# Fitting a nanobody to a bacterial globin

A surface that mixes charged, polar and greasy groups poses a problem for a binder: covering the hydrocarbon can deprive nearby polar atoms of water without giving them new partners. The site studied here, on a globin family domain-containing protein from a Rhodospirillaceae bacterium, presented such a mixture across its helices and loops. All structures and binding effects below were computed, and would need testing by experiment.

Target sequence: METPDIEFQDEANTLNFQSASDKFYNVLQNDLPEFTQLFTNPEKQHMMFYAALRSIDGLKDNKTKLAVYLRSIGVKHKMLGLTHYHMEIGRNAFEQAIFAGGKDLTHDQRQFYIDSFSQIEKNMGF

Starting nanobody sequence: QVQLVESGGGLVQAGGSLRLSCAASGSTSGIKAYGWYRQAPGKQRELVAAIRKGGPAEYADSVKGRFTLSRDNAKNTVYLQMNSLKPEDTAVYYCNVYAGRAYWGQGTQVTVSS

This is the structural model for those sequences.
């Protein structure tokens, strides 16, 4: 008597936000020695990253609202004084995060989140 | 794998200069950025200067105007010219490169006496 394990993720084309968030901060913690100085409350910032990903996903069918949201994130992060060096590490961490949370997504589905991050970078001035 | 070899550290009087070098070897085609960090005793490692592929050099506020990062792409080498050195610059200086992950050199000691 067994139940089939093949039926999961009826929303199979939905990012696993928790896995993506966990991977993002694991990569940053490993690759960015000043991590604790930049992220003074890591659990709260981990939750905010999770919430931001969910918001981006929820706005994927509304390009105007998505653009406004991405601009607001970019403006807030511009105040942090991050360098191009930090952004290279952050971009790589984000890409790894989307792969980790998006193993069952198509290339185009993952690219949506990667493009959203690129727009945030542009809004930060990078 | 990327291997990094730092050189150029030493003892210098305050106001003096040193030039650090970091040569990268191995799988260098994927390098996206070079950085210099430093760590003084009892302190956390801090970013001093960095340069990403295709971008300008960027500096910590504490070293702007005194330190200059430059790059020789043909040799996969970055340099840190350190002028007007202060005792506060005393630290172990680490080269790092970013190529899908961070790679670190062994470190070179810089000691600035008053």
């Amino acid at each position: 008597m067994e139940t089939p394990d093949i039926e999961f993720q009826d929303e199979a084309n939905t990012l696993n936000f928790q896995s993506a968030s966990d991977k993002f901060y694991n990569v940053l913690q490993n690759d960015l020695p000043e991590f604790t100085q930049l992220f003074t409350n890591p659990e709260k910032q981990h939750m905010m990253f999770y919430a931001a990903l969910r918001s981006i996903d929820g706005l994927k069918d509304n390009k105007t609202k998505l653009a406004v949201y991405l601009r607001s994130i970019g403006v807030k992060h511009k105040m942090l004084g991050l360098t191009h060096y930090h952004m290279e590490i952050g971009r790589n961490a984000f890409e790894q995060a989307i792969f980790a949370g998006g193993k069952d997504l198509t290339h185009d589905q993952r690219q949506f989140y990667i493009d959203s991050f690129s727009q945030i970078e542009k809004n930060m001035g990078f | 794998q990327v291997q990094l070899v730092e050189s150029g550290g030493g003892l210098v009087q305050a106001g003096g200069s040193l030039r650090l070098s970091c040569a990268a070897s191995g799988s260098t085609s994927g390098i996206k950025a070079y950085g210099w960090y430093r760590q003084a005793p009892g302190k956390q490692r801090e970013l001093v200067a960095a340069i990403r592929k295709g971008g300008p050099a960027e500096y910590a506020d504490s070293v702007k105007g005194r330190f200059t990062l430059s790059r020789d792409n043909a040799k996969n080498t970055v340099y840190l010219q350190m002028n007007s050195l202060k005792p506060e610059d005393t630290a172990v200086y680490y080269c790092n490169v970013y190529a899908g992950r961070a790679y670190w050199g062994q470190g070179t000691q810089v000691t600035v006496s008053s």

Residues are numbered sequentially along each chain, without an antibody numbering scheme. Each trial made a substitution in the reference, the best nanobody so far.

## Trial 1: Glu58Ile

Glu58Ile, in the binder's CDR2 loop, ranked lower than the starting design. The glutamate had rested against target Thr83 and His84, hydrogen bonding to His84 and to the backbone of His84 and Tyr85. Isoleucine cannot form such side-chain bonds, which may explain why no reliable pose emerged.

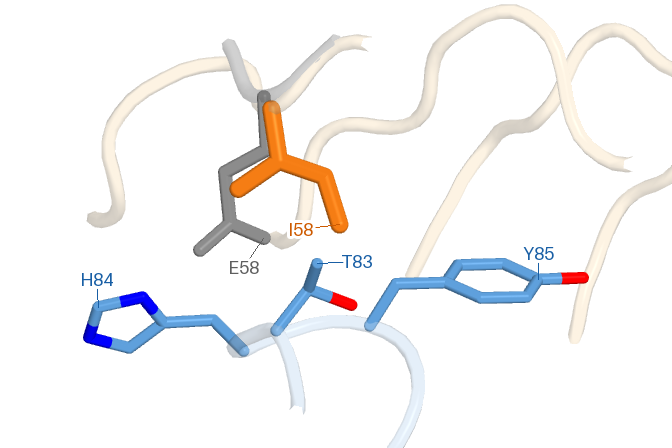
Glu58Ile overlaid on the earlier pose near target Thr83, His84 and Tyr85, with the old side chain gray, the new orange and target residues blue. The close-ups each come from a single predicted structure, whose polar contacts are dashed; a bond that most other predictions lack is treated as absent in the text.

## Trial 2: Asn96Ile

Computed binding went down with Asn96Ile in CDR3. The asparagine had hydrogen bonded to target Tyr85, whereas the variant could not be placed with confidence. Isoleucine branches close to the backbone and may have fitted awkwardly.

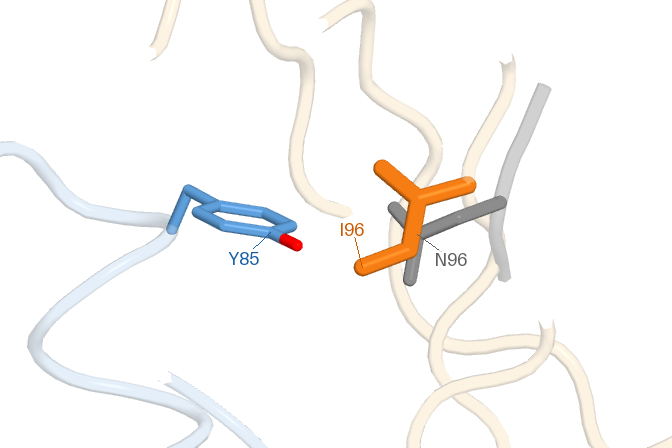
Asn96Ile beside target Tyr85.

## Trial 3: Glu58His

Glu58His also ranked lower, and its pose was uncertain. Histidine can hydrogen bond, but its ring probably could not reproduce the way a carboxylate met target His84 and the adjoining backbone.

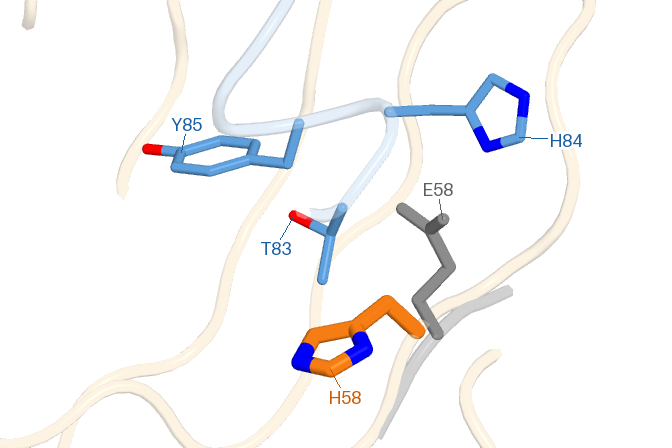
Glu58His laid onto the earlier pose near target Thr83, His84 and Tyr85.

## Trial 4: Arg52Gln

Predicted affinity was about the same after Arg52Gln in CDR2. Both side chains leaned on target His84, suggesting that the positive charge offered no net benefit.

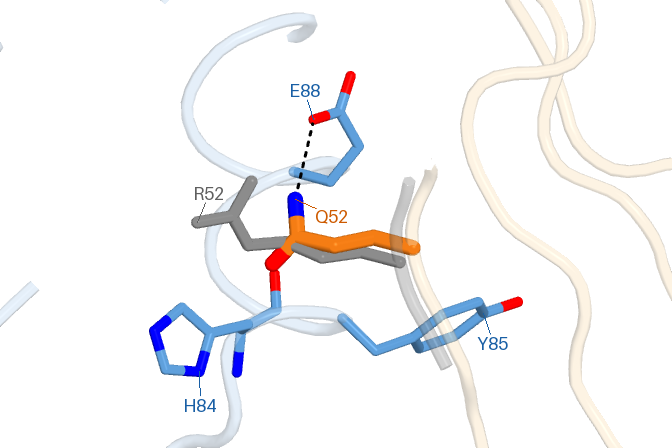
Arg52Gln with target His84, Tyr85 and Glu88.

## Trial 5: Arg52Thr

Arg52Thr ranked far higher and became the reference. Threonine kept the contact with target His84 and added one with Tyr85. Elsewhere, the backbone of binder Gly100 gained a hydrogen bond to target Gln96, while binder Lys32 lost its salt bridge to target Glu88. A side chain without a long polar extension may have settled better against the two target rings.

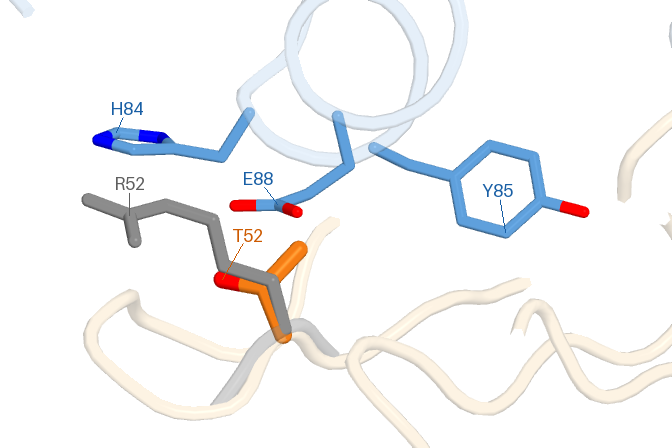
Arg52Thr with target His84, Tyr85 and Glu88.

## Trial 6: Asn96Gly

With Asn96Gly, predicted affinity was lower. Glycine gave up the hydrogen bond to target Tyr85 and made no lasting contact. Bonds from binder Glu58 to the target Tyr85 backbone, and from the binder Gly100 backbone to target Asn92, also disappeared, as though removing the side chain had loosened the interface.

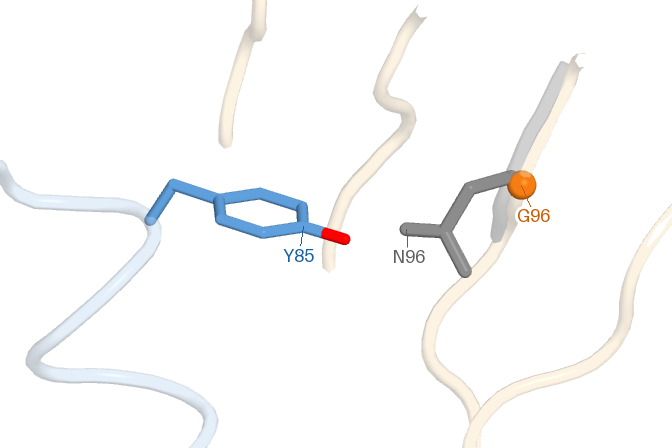
Asn96Gly beside target Tyr85.

## Trial 7: Gly100Lys

Gly100Lys, in CDR3, lowered computed binding. The position kept its backbone hydrogen bonds to target Asn92 and Gln96, but the lysine side chain added nothing there. Binder Tyr98 gained contact with target Glu88, while binder Glu58 lost its bond to the target Tyr85 backbone. Glycine's conformational freedom may have suited the loop.

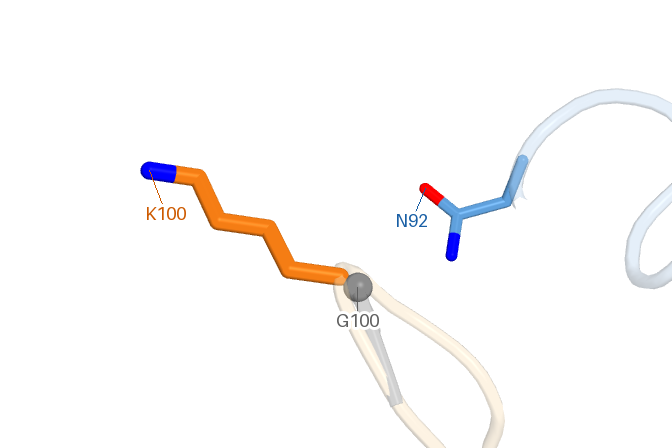
Gly100Lys near target Asn92.

## Trial 8: Ala102Asn

The CDR3 substitution Ala102Asn ranked far lower. Alanine had nestled against target Asp31 and bonded to it through its own backbone. Asparagine instead bonded to the target's Asp31 backbone and Tyr85. Binder Tyr37 also gained a bond to that tyrosine, but binder Arg45 left target Pro33. The new bonds apparently could not compensate for disturbing a close fit.

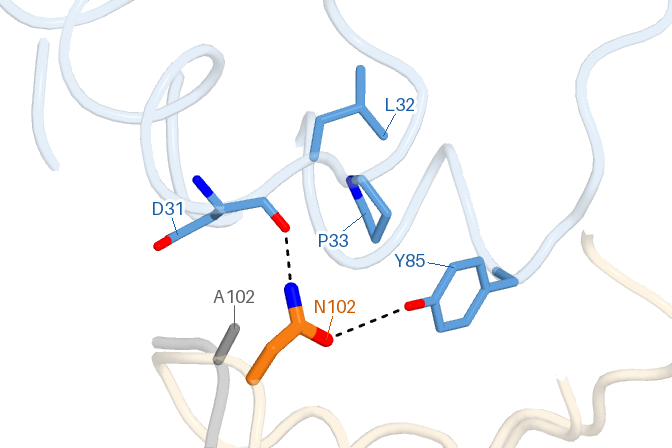
Ala102Asn among target Asp31, Leu32, Pro33 and Tyr85.

## Trial 9: Arg101Lys

Arg101Lys left the ranking essentially unchanged. Either side chain at this CDR3 position only grazed target Asp31, and the positive charge was conserved.

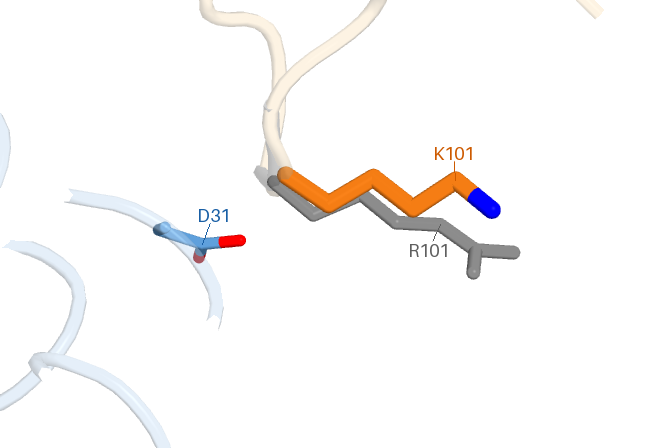
Arg101Lys near target Asp31.

## Trial 10: Gly55Pro

Computed binding held about level with Gly55Pro in CDR2, so the reference was kept. Proline reached target His84, where glycine had made no stable contact, but binder Glu58 lost its bond to the target Tyr85 backbone. The effects may have cancelled.

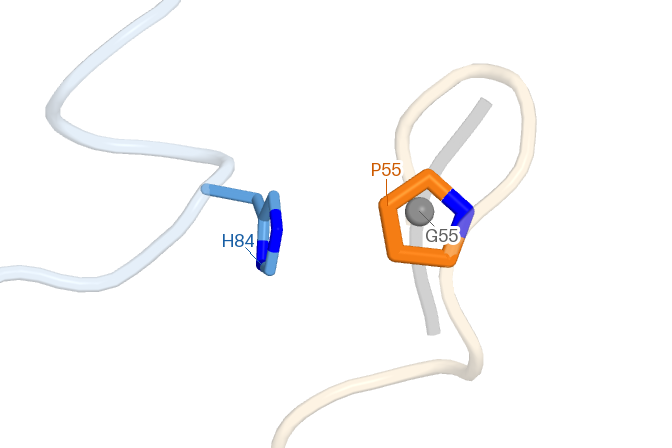
Gly55Pro near target His84.

## Trial 11: Tyr98Lys

Predicted affinity was far lower for Tyr98Lys in CDR3. The tyrosine had lain against target Asp31, Ile89 and Asn92, hydrogen bonding to the aspartate and asparagine. Lysine gave no dependable pose despite the acid nearby, suggesting that a flat ring mattered more than opposite charge.

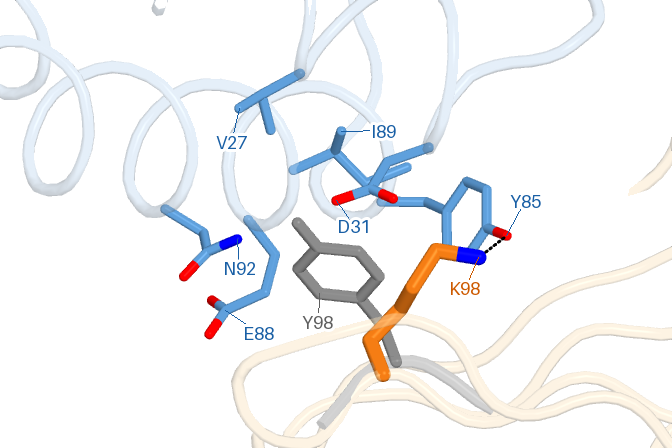
Tyr98Lys among target Val27, Asp31, Tyr85, Glu88, Ile89 and Asn92.

## Trial 12: Asn96Met

Asn96Met raised computed binding and was carried forward alongside Thr52. Methionine traded the hydrogen bond to target Tyr85 for nonpolar contact, and binder Tyr37 formed a hydrogen bond to that tyrosine instead. A flexible, unbranched chain plausibly filled space that glycine left empty and isoleucine fitted poorly.

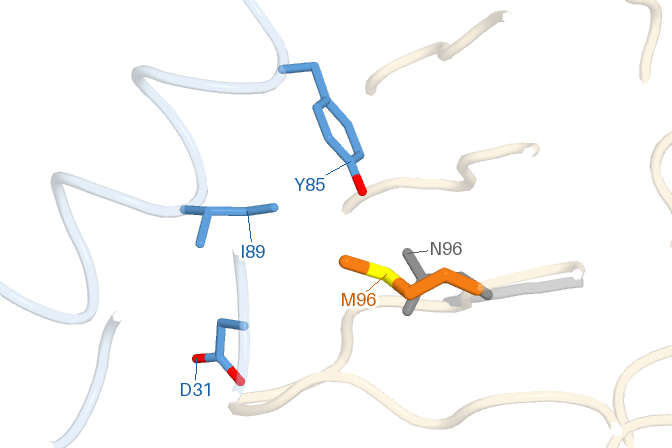
Asn96Met with target Asp31, Tyr85 and Ile89.

## Trial 13: Gly35Ile

Gly35Ile, in CDR1, ranked lower. Isoleucine pressed against target Tyr85, which glycine had scarcely reached. However, binder Ala33 and Tyr37 lost their packing against that residue, and binder Glu58 lost its bond to its backbone. The added bulk probably crowded the tyrosine away from its partners.

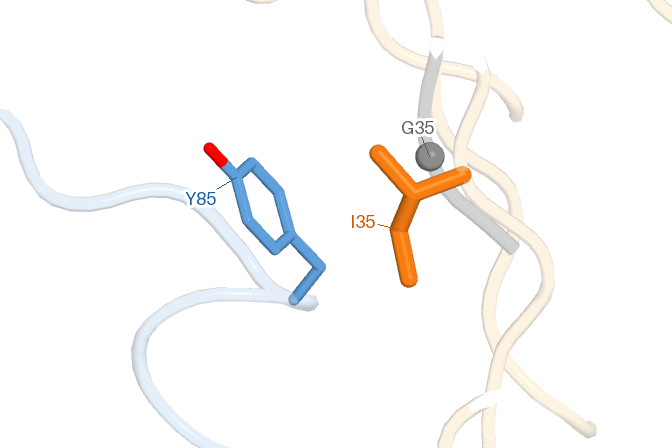
Gly35Ile beside target Tyr85.

## Trial 14: Thr52Met

Thr52Met made little difference to predicted affinity, and threonine stayed. Methionine touched target Tyr85 and Glu88 but left His84. Binder Ala102 and Trp104 gained hydrogen bonds to target Asn30. Against this, binder Lys32 and Tyr37 lost packing on target Glu88 and Tyr85 respectively, and binder Glu58 lost its bond to the target His84 backbone. Length alone thus seemed no obstacle at position 52.

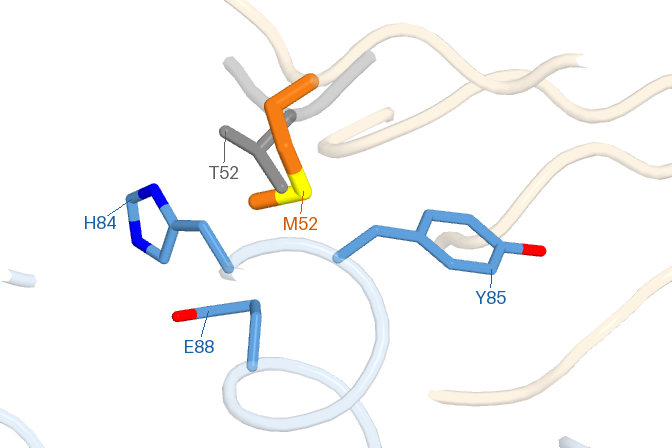
Thr52Met with target His84, Tyr85 and Glu88.

## Trial 15: Thr52Arg

Restoring the original residue with Thr52Arg sent computed binding far down. Threonine's fit against target His84 and Tyr85 gave way to an uncertain pose, although arginine had been accommodated in the starting design. Together, the variants suggested that long side chains with polar ends suited this position less well than threonine or methionine.

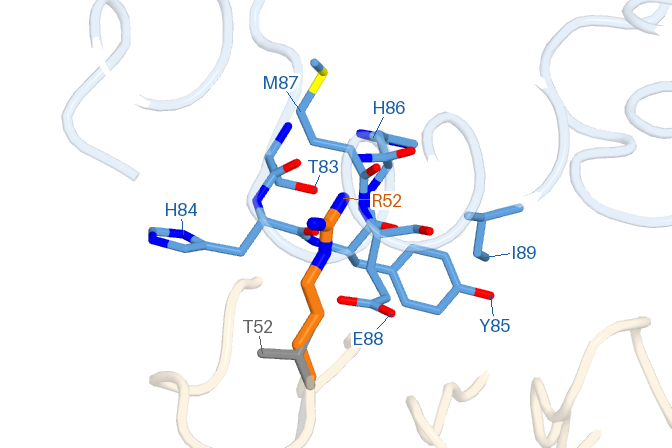
Thr52Arg overlaid on the earlier pose beside target Thr83 through Ile89.

## Trial 16: Ala102Glu

Ala102Glu ranked far lower and yielded no trustworthy pose. Where alanine had fitted closely against target Asp31, glutamate probably brought both excess bulk and charge repulsion.

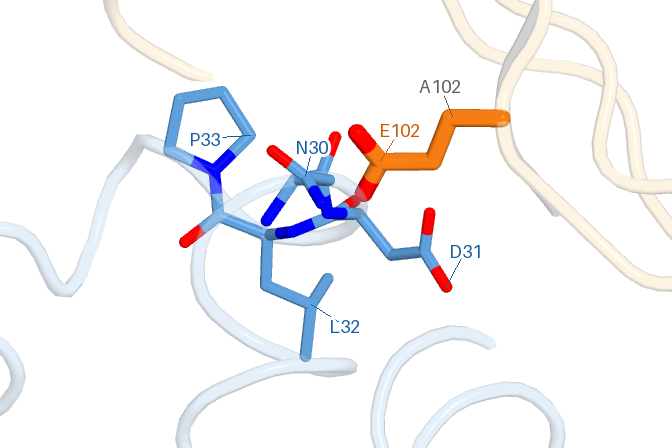
Ala102Glu laid onto the earlier pose near target Asn30, Asp31, Leu32 and Pro33.

## Trial 17: Glu58Asp

Shortening the acid with Glu58Asp lowered predicted affinity. Aspartate still touched target Thr83, and binder Leu47 gained contact with target Glu34, but the hydrogen bonds to target His84 and Tyr85 were gone. With the charge conserved, the loss pointed to insufficient reach.

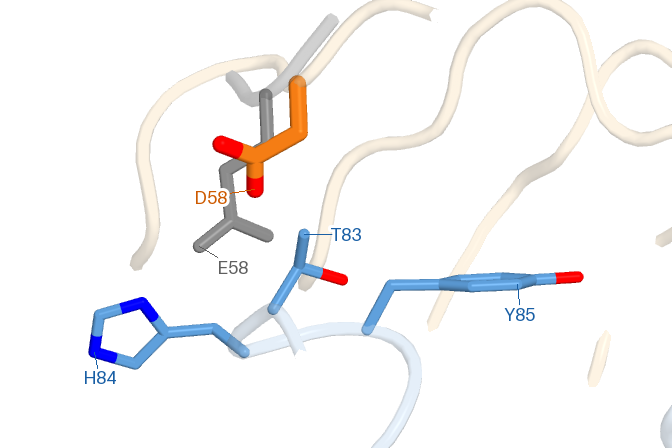
Glu58Asp with target Thr83, His84 and Tyr85.

## Trial 18: Tyr98His

Tyr98His ranked higher and became the reference. Histidine preserved the contacts with target Asp31, Ile89 and Asn92 and the hydrogen bond to Asp31, though not the bond to Asn92. Binder Thr52 gained contact with target Glu88, while binder Met96 no longer lay against target Tyr85. The smaller ring may have seated more comfortably, but the contacts alone did not explain the gain.

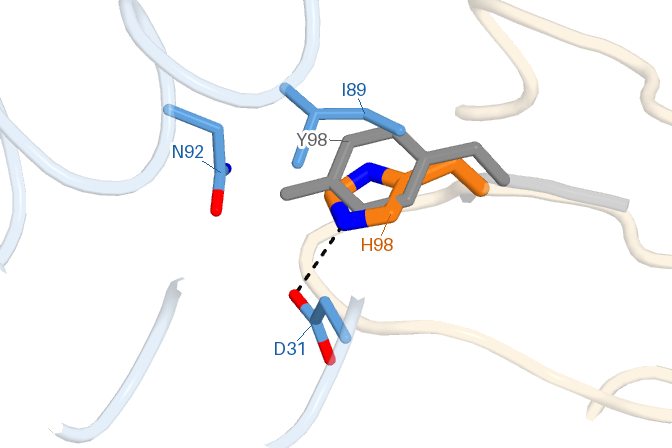
Tyr98His with target Asp31, Ile89 and Asn92.

## Trial 19: Ala102Leu

Computed binding went down with Ala102Leu. Leucine touched target Asp31 and Pro33 but lost alanine's backbone hydrogen bond to Asp31. Binder Met96 regained target Tyr85 and the binder Gly100 backbone bonded to target Asn92, without making up the deficit. As with asparagine and glutamate, a larger side chain seemed to disturb the close approach.

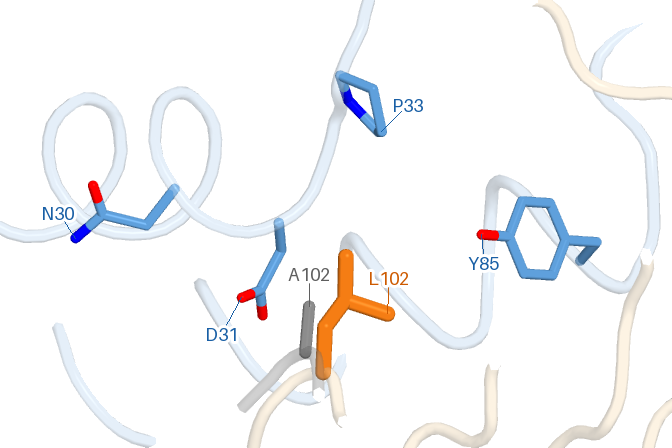
Ala102Leu among target Asn30, Asp31, Pro33 and Tyr85.

## The final design

The best design combined Arg52Thr, Asn96Met and Tyr98His. It ranked far higher than the start, and its interface was predicted with confidence.

Final nanobody sequence: QVQLVESGGGLVQAGGSLRLSCAASGSTSGIKAYGWYRQAPGKQRELVAAITKGGPAEYADSVKGRFTLSRDNAKNTVYLQMNSLKPEDTAVYYCMVHAGRAYWGQGTQVTVSS

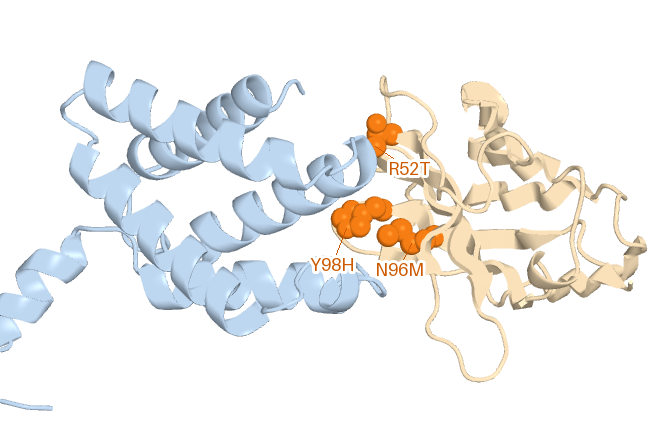
The final complex, with the target pale blue, the binder pale orange and side chains that differ from the start as orange spheres.

## What this target wants from a binder

The predictions favored a snug surround for target Tyr85, supplied by binder Ala33, Tyr37, Leu47, Ala50 and Thr52, with Gly35 leaving room. Binder position 52 did best with threonine or methionine, and position 96 with methionine, although its direct contact did not persist. Glutamate at binder position 58 had the reach and hydrogen-bonding groups for target His84 and the neighboring backbone.

Along target Asp31, Ile89 and Asn92, the predictions favored a hydrogen-bonding ring at binder position 98, histidine over tyrosine. Small binder residues, Ala102 and Gly100, did best where the backbone bonded to target Asp31 and Gln96. Framework Tyr37 and Trp104 covered target Pro33, though neither was varied.

The predictions argued against bulk at binder positions 35 and 102, arginine or glutamine at 52, isoleucine or glycine at 96, lysine at 98 or 100, and each tested replacement of Glu58. Added contacts often brought no predicted benefit when they came at the cost of existing hydrogen bonds.